# Swapping side chains on a minibinder for a pineapple isomerase

The target is a peptidylprolyl isomerase from pineapple, Ananas comosus. Its site includes the aromatic residues Trp40, Phe50, Tyr86, Phe91 and Trp94, along with loops and charged side chains.

Target sequence: MGVEKQILKPGDGPKPVKGQTVTVHCTGFGKDGDLSKKFWSTKDPGQEPFSFKIGMGSVIKGWDEGVLGMQVGEIARLQCTPDYAYGAGGFSTWGIRPNSVLIFEIEVLRAQ

The binder has 72 residues and meets the site with two helices.

Starting binder: QAEEEAREVIREFMQYLRKIMRKMRRVRGGSAEARERVMQQLIFFMMLVMAFMDRRREEEEEEEEEEEEYSQ

Structure prediction before any mutation:
Amino acid sequence: MGVEKQILKPGDGPKPVKGQTVTVHCTGFGKDGDLSKKFWSTKDPGQEPFSFKIGMGSVIKGWDEGVLGMQVGEIARLQCTPDYAYGAGGFSTWGIRPNSVLIFEIEVLRAQ
Amino acid sequence: QAEEEAREVIREFMQYLRKIMRKMRRVRGGSAEARERVMQQLIFFMMLVMAFMDRRREEEEEEEEEEEEYSQ
């Protein structure tokens, strides 16, 4: 499986259903090939929680598959293989090199 | 069904971009820090677009491989 989940805090709500709008806090790691380096967070000053329709291909595979398995209220660490993240292309603007493993710490705030 | 899902994603991307553009206008005369915070949102949006395009490209490659297998 291209995404591995470690629950940091269990949730108490339902898991999202494909097509629902999920709102999350997220912190992404893996800048410059270093899994300890943050490249982005919704918790940074001036940022806000992010909403997307789950299971629709609007985000990387690791999020679509990983977040579908998370309850509302859950905080988890998702480790995504490159093919479940940004693959051979990477995203150089944030230092995501080709074939980078990425880690996301995600909190599911709402599913509607 | 897959085609309609892609159109819905594009509609949501357009709404998100419009929100970012409004924020960019509001911070034009603001501090460098305020402008940087909005720029980070734009960069994140670009990451969403890349993920969408990569997944669409991957779907096209899978369809081509299936057609080749089927025609053998």

All structures and binding effects here are computed, not measured. Each step swaps binder residues in the baseline, the best design so far, and is judged against it.

## Step 1: aspartate in place of Glu8, isoleucine in place of Glu12, asparagine in place of Phe13

Q: A quick check on predicted binding: gain, loss or wash?

A: A large loss, with no reliable pose. On the first helix, both glutamates formed salt bridges with the target's Lys53. Shortening one and making the other nonpolar may undo that pairing.

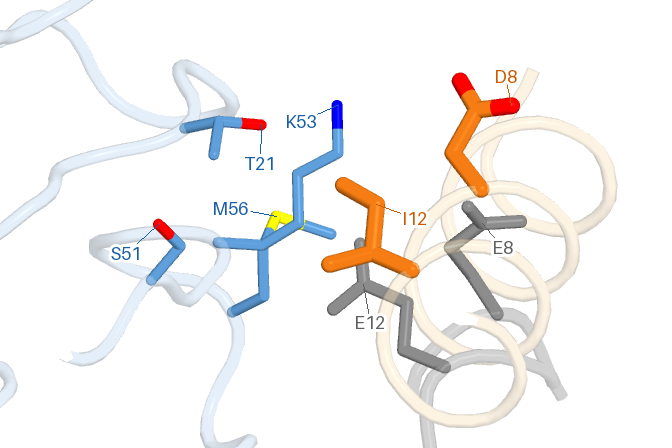
Asp8 and Ile12 near the target's Lys53 and Met56, with old side chains gray, new ones orange and target residues blue. Dashes in these pictures mark polar contacts in a single prediction; the description keeps to bonds found in a majority of the models.

## Step 2: serine in place of Phe44, proline in place of Ala51

Q: Is this modelled as a better or a worse binder?

A: Worse, and its placement is uncertain. Phe44 lay against the target's Trp40, Phe50 and Trp94. Serine cannot fill that space, and proline may distort the second helix.

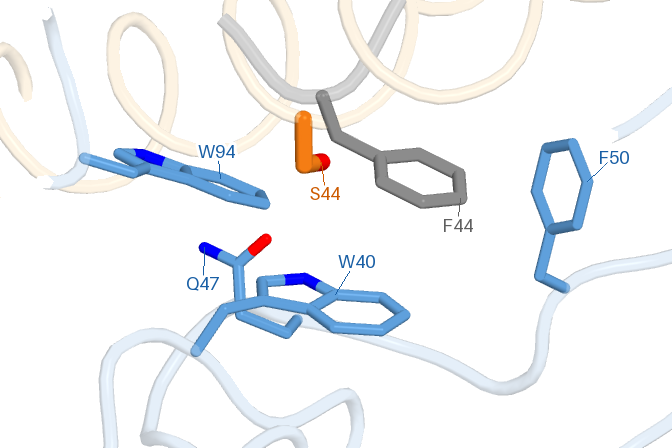
Serine in place of Phe44, near the target's Trp40, Phe50 and Trp94.

## Step 3: tyrosine in place of Phe44 and Leu48, methionine in place of Ala51

Q: Any predicted binding benefit?

A: None; it is a major liability, with no dependable pose. Leu48 touched the target's Phe50, and Ala51 its Ile60 and Tyr86. Three larger side chains may overcrowd this face.

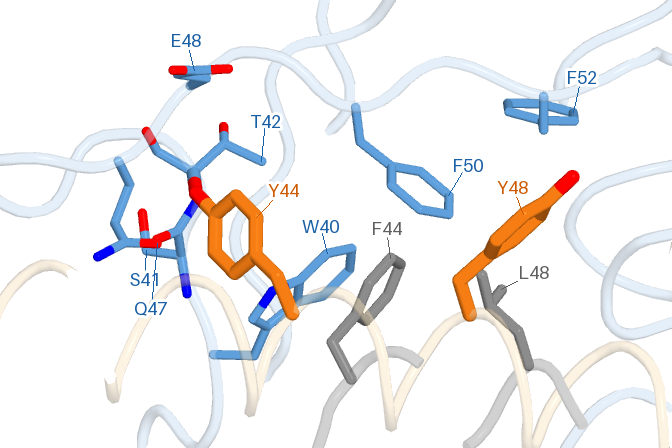
Tyr44 and Tyr48 near the target's Trp40, Phe50 and Phe52.

## Step 4: lysine in place of Glu5, arginine in place of Ala51, proline in place of Arg55

Q: Does this compromise predicted binding?

A: Yes, severely, and no convincing pose emerges. Glu5 paired with the target's Lys18, and Arg55 with its Asp64. Neither replacement can make those salt bridges, and Arg51 brings charge to a nonpolar contact.

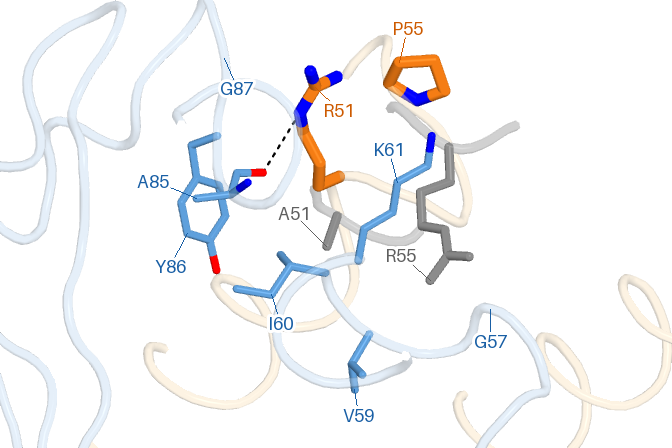
Arg51 and Pro55 near the target's Ile60, Lys61 and Tyr86.

## Step 5: valine in place of Glu5, tyrosine in place of Glu58

Q: Is the variant predicted to be affinity-enhancing, affinity-reducing or neutral?

A: Strongly affinity-reducing, with the pose in doubt. These glutamates paired with the target's Lys18 and Lys61, so removing both charges may release two anchors.

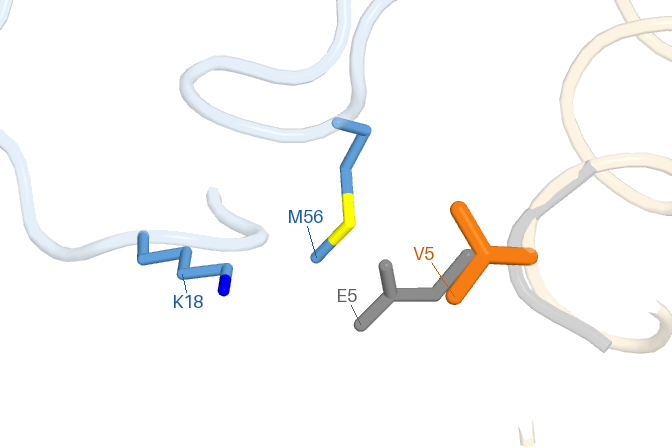
Valine in place of Glu5, near the target's Lys18 and Met56.

## Step 6: glutamine in place of Arg37, methionine in place of Asp54

Q: Going by the prediction, would I regret ordering this?

A: No, modelled binding improves. Gln37 keeps arginine's contacts with the target's Pro45, Gly46 and Gln47. Asp54 had no steady partner, whereas Met54 rests on the target's Tyr86. That added nonpolar contact is a plausible cause, though the swaps are not tested apart. Both enter the baseline.

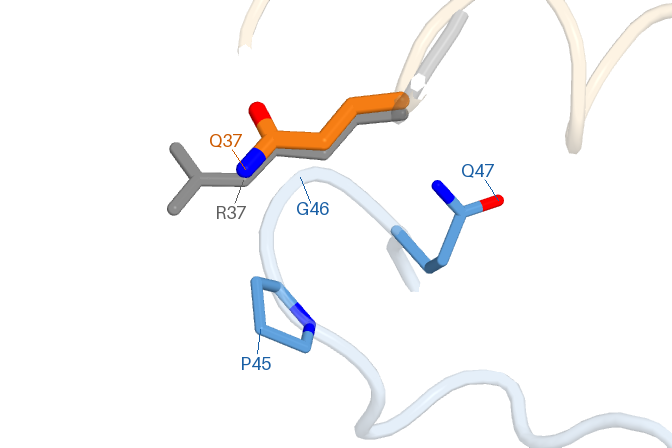
Glutamine in place of Arg37, beside the target's Pro45, Gly46 and Gln47.

## Step 7: asparagine in place of Gln41, tyrosine in place of Glu58

Q: Gain, loss or wash in computed binding?

A: A heavy loss, without a trustworthy pose. Gln41 hydrogen-bonded to the backbone of the target's Gly46, which the shorter asparagine may not reach. Tyr58 again gives up the charge facing the target's Lys61.

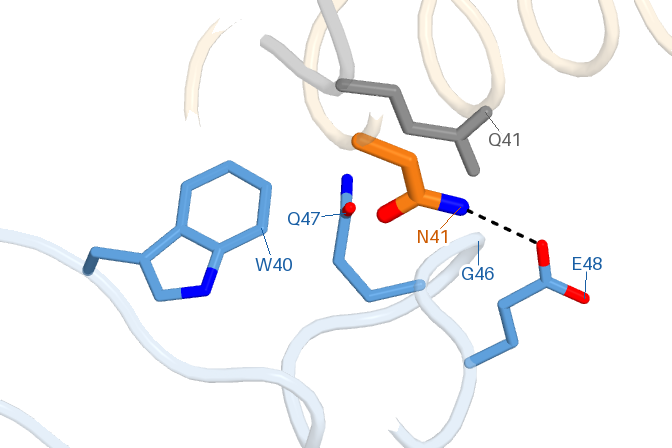
Asparagine in place of Gln41, near the target's Gly46 and Gln47.

## Step 8: alanine in place of Val9, lysine in place of Glu12, glutamate in place of Tyr16

Q: Should we expect a better or a worse binder?

A: A far worse one, which the model cannot place reliably. Val9 touched the target's Met56 and Ser58, and Tyr16 its Phe50. Both nonpolar contacts probably shrink, while Lys12 may repel the target's Lys53.

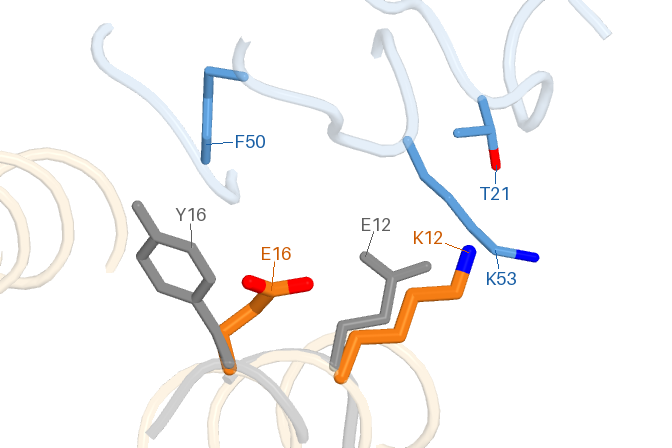
Glu16 and Lys12, laid onto the earlier pose, near the target's Phe50 and Lys53.

## Step 9: glutamine in place of Glu12 and Leu48, asparagine in place of Phe44

Q: Does the model see any binding benefit?

A: None; this is a serious liability, and the pose is unresolved. Phe44 and Leu48 both covered the target's Phe50. Polar amides are likely poor substitutes on that aromatic surface.

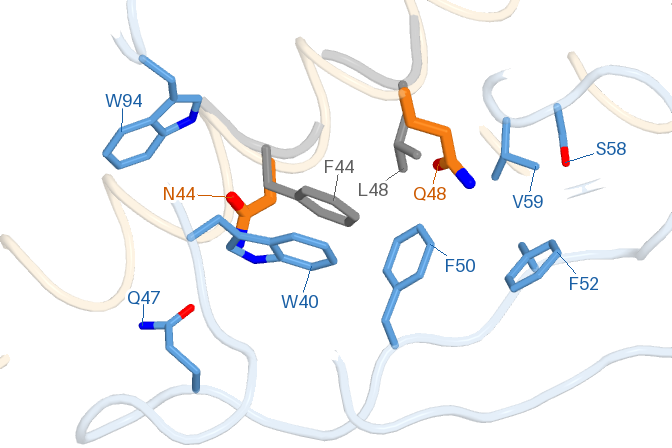
Gln48 and Asn44 near the target's Trp40, Phe50 and Trp94.

## Step 10: arginine in place of Lys19, aspartate in place of Gln40, glutamine in place of Met50

Q: Is predicted binding compromised relative to the baseline?

A: No, it improves. Gln50 keeps methionine's packing against the target's Tyr86 and Phe91 and adds a hydrogen bond to the Gly90 backbone. That may outweigh two losses: position 19's salt bridge to the target's Glu48, and Tyr16's packing on its Phe50. Position 40 only grazes the target either way. All three swaps carry forward.

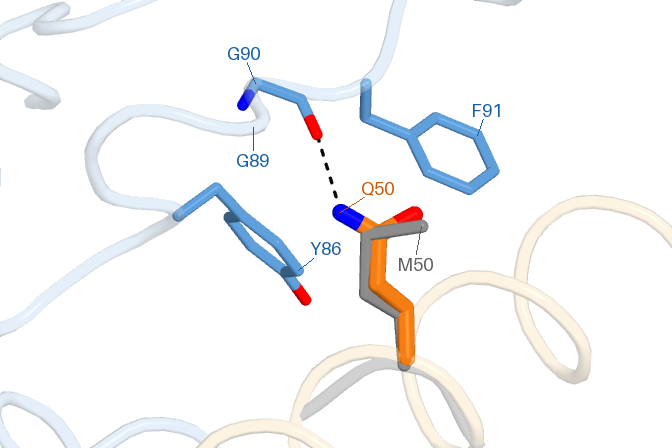
Glutamine in place of Met50, beside the target's Tyr86, Gly90 and Phe91.

## Step 11: arginine in place of Gln37, leucine in place of Met46, proline in place of Arg55

Q: How would you classify the predicted effect on affinity?

A: Sharply affinity-reducing. Arg37 still holds the target's Pro45, but Leu46 loses methionine's contact with its Phe91. Pro55 forfeits everything arginine did, including the salt bridge to the target's Asp64 and the hydrogen bond to its Val59 backbone. A few new contacts elsewhere apparently cannot compensate.

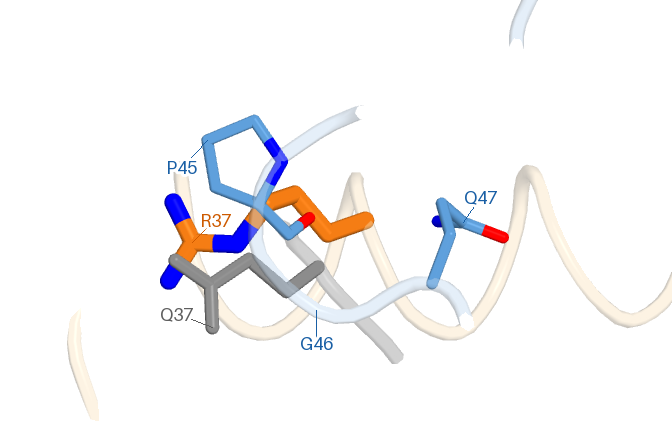
Arginine in place of Gln37, beside the target's Pro45, Gly46 and Gln47.

## Step 12: valine in place of Glu8, phenylalanine in place of Ala51

Q: Is this an order I'd regret, binding-wise?

A: Probably; predicted binding gets much worse. Val8 touches the target's Lys53 and Met56 but cannot keep the salt bridge. Phe51 trades contact with the target's Tyr86 for Lys61, and Gln41 loses its hydrogen bond, suggesting that the bulky ring shifts the helix.

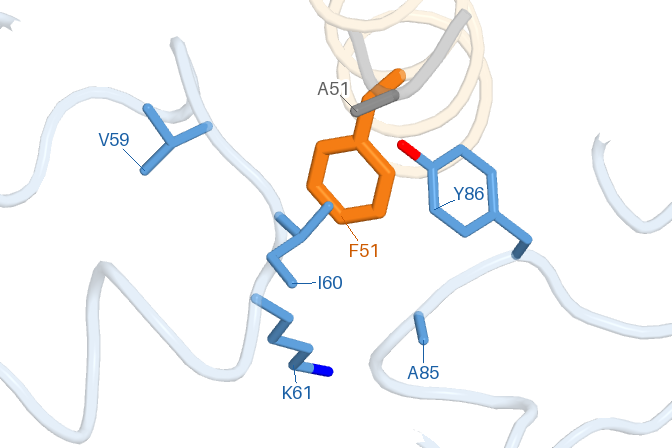
Phenylalanine in place of Ala51, near the target's Ile60, Lys61 and Tyr86.

## Step 13: asparagine in place of Gln41, arginine in place of Met54

Q: Another quick check: predicted gain, loss or wash?

A: A steep loss, with no credible pose. Asn41 may again fall short of the target's Gly46, while Arg54 puts charge where methionine lay against its Tyr86.

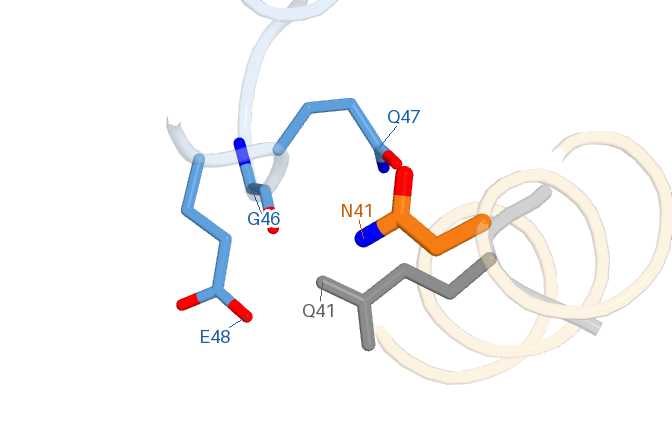
Asparagine in place of Gln41, laid onto the earlier pose, near the target's Gly46 and Gln47.

## Step 14: tyrosine in place of Glu8, valine in place of Met47

Q: Does the binder come out better or worse in the model?

A: Much worse, and its position is uncertain. Met47 reached the target's Phe39, Tyr86, Phe91 and Trp94, a span that short, branched valine is unlikely to cover. Tyr8 also removes the charge facing the target's Lys53.

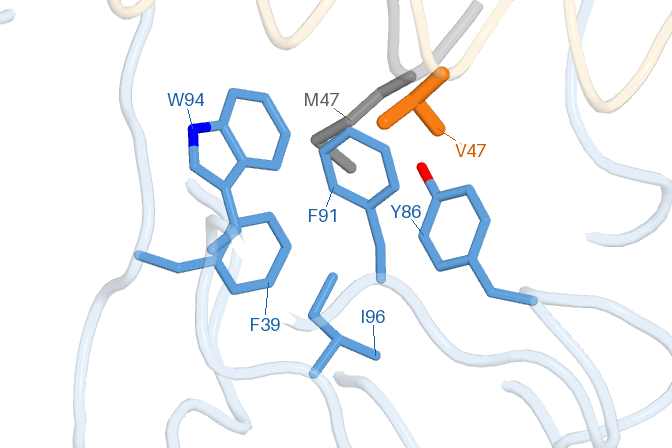
Valine in place of Met47, near the target's Phe39, Tyr86, Phe91 and Trp94.

## Step 15: lysine in place of Glu5, phenylalanine in place of Gln50

Q: Any computed benefit to binding here?

A: None; it is a large liability. Lys5 still touches the target's Met56 but loses the salt bridge to its Lys18. Phe50 in the binder keeps contact with the target's Tyr86 and Phe91 but loses the Gly90 hydrogen bond. Packing alone seems insufficient.

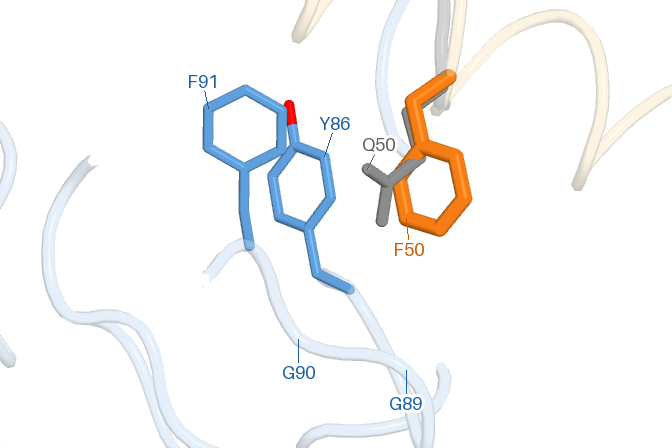
Phenylalanine in place of Gln50, beside the target's Tyr86, Gly90 and Phe91.

## Step 16: leucine in place of Phe13, methionine in place of Ala51

Q: Do these swaps compromise modelled binding?

A: Yes, badly, leaving no reliable pose. Phe13 rested on the target's Ser58, and Ala51 fitted against its Val59, Ile60 and Tyr86. Leucine offers less surface, and methionine may need more room than exists.

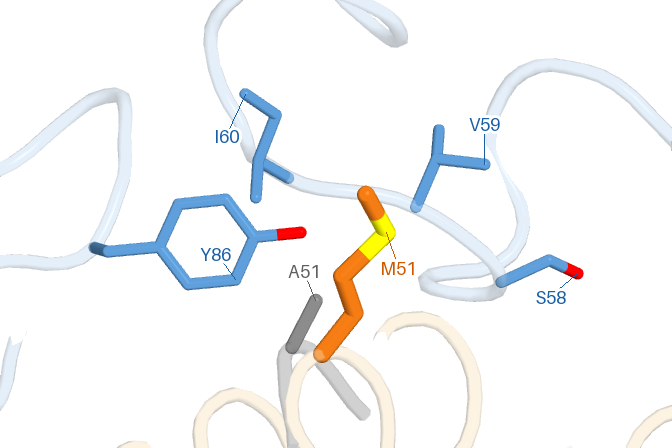
Methionine in place of Ala51, near the target's Val59, Ile60 and Tyr86.

## Step 17: tyrosine in place of Glu8, isoleucine in place of Leu48

Q: Enhancing, reducing or neutral for predicted affinity?

A: Reducing. Ile48 still meets the target's Phe50, and Tyr8 its Lys53, but the salt bridge is gone. The binder's Val9, Phe13 and Gln41 each lose a contact too, suggesting a looser fit.

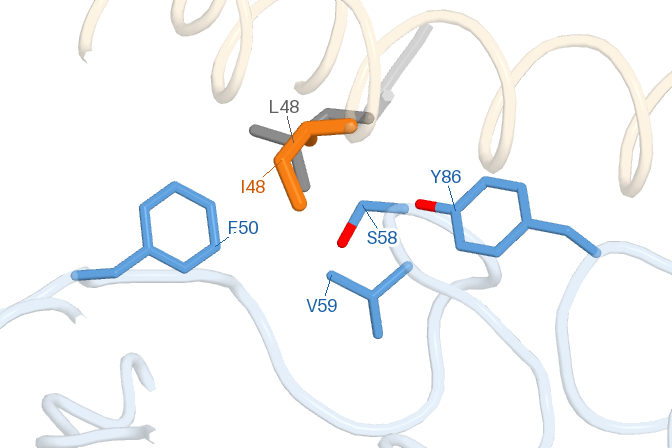
Isoleucine in place of Leu48, near the target's Phe50 and Val59.

## Step 18: valine in place of Phe44, methionine in place of Ala51

Q: Would the model have me regret ordering this pair?

A: Probably; expected binding falls steeply, and the pose is doubtful. Valine may leave a gap by the target's Trp40, Phe50 and Trp94, while methionine may crowd its Ile60 and Tyr86.

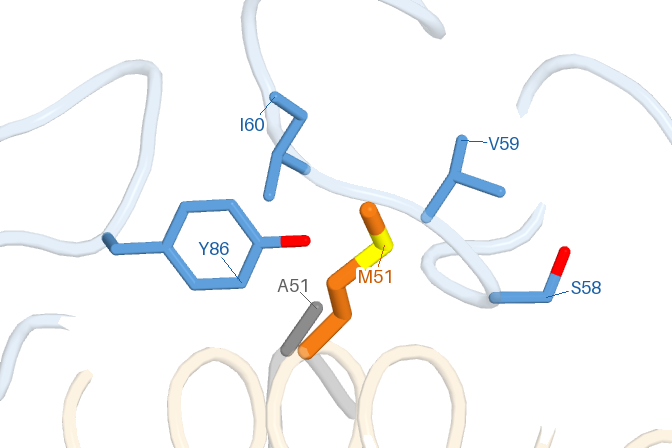
Methionine in place of Ala51, near the target's Ser58, Ile60 and Tyr86.

## Step 19: lysine in place of Tyr16, arginine in place of Glu62

Q: In predicted binding, is this a gain, a loss or a wash?

A: A gain. Tyr16 only brushed the target's Phe50, whereas Lys16 hydrogen-bonds to its Ser51 backbone. The binder's Asp40 now packs against the target's Trp94, though Ala51 loses contact with Val59. Position 62 has no steady partner before or after, so contacts cannot explain any part it plays. Both swaps are kept.

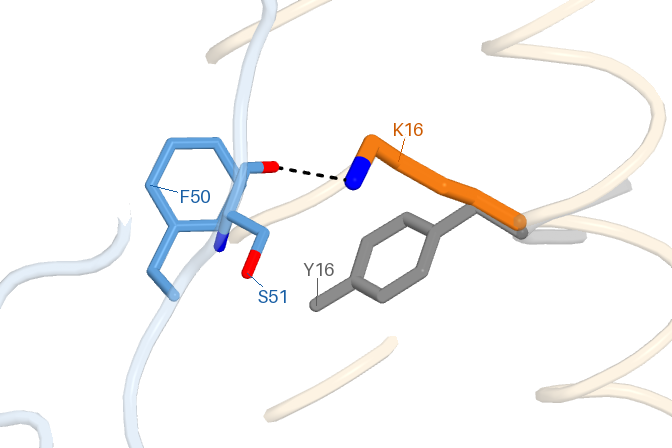
Lysine in place of Tyr16, beside the target's Phe50 and Ser51.

## The resulting design

The best design combines steps 6, 10 and 19. It is predicted to bind far better than the start, with a confidently modelled interface.

Final binder: QAEEEAREVIREFMQKLRRIMRKMRRVRGGSAEAREQVMDQLIFFMMLVQAFMMRRREEEEREEEEEEEYSQ

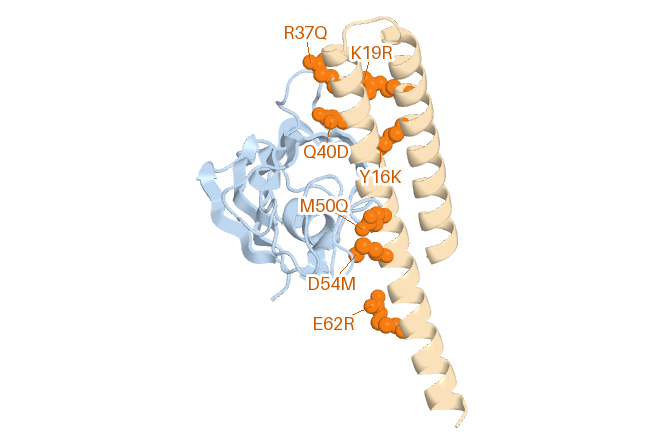
The final complex, target pale blue and binder pale orange, with side chains that differ from the start as orange spheres.

## What this target wants

Swaps always come in groups, so lessons about single positions are inferences.

The predictions favor a nonpolar core on the binder's second helix: phenylalanine at 44, leucine at 48 and flexible methionines at 46, 47 and 54, covering the target's aromatic residues. Position 51 appears to need something small, since every variant replacing its alanine fares worse.

Around that core, they favor the binder's Glu5, Glu8 and Glu58 opposite the target's Lys18, Lys53 and Lys61, and Arg55 opposite its Asp64. The binder's Arg19 and Lys23 both pair with the target's Glu48 in the final model. Long polar side chains at binder positions 16, 41 and 50 reach the target's backbone at Ser51, Gly46 and Gly90.

The predictions argue against proline in the second helix, bulk at 51, small or polar replacements at 44, and removing the charges that face the target's lysines.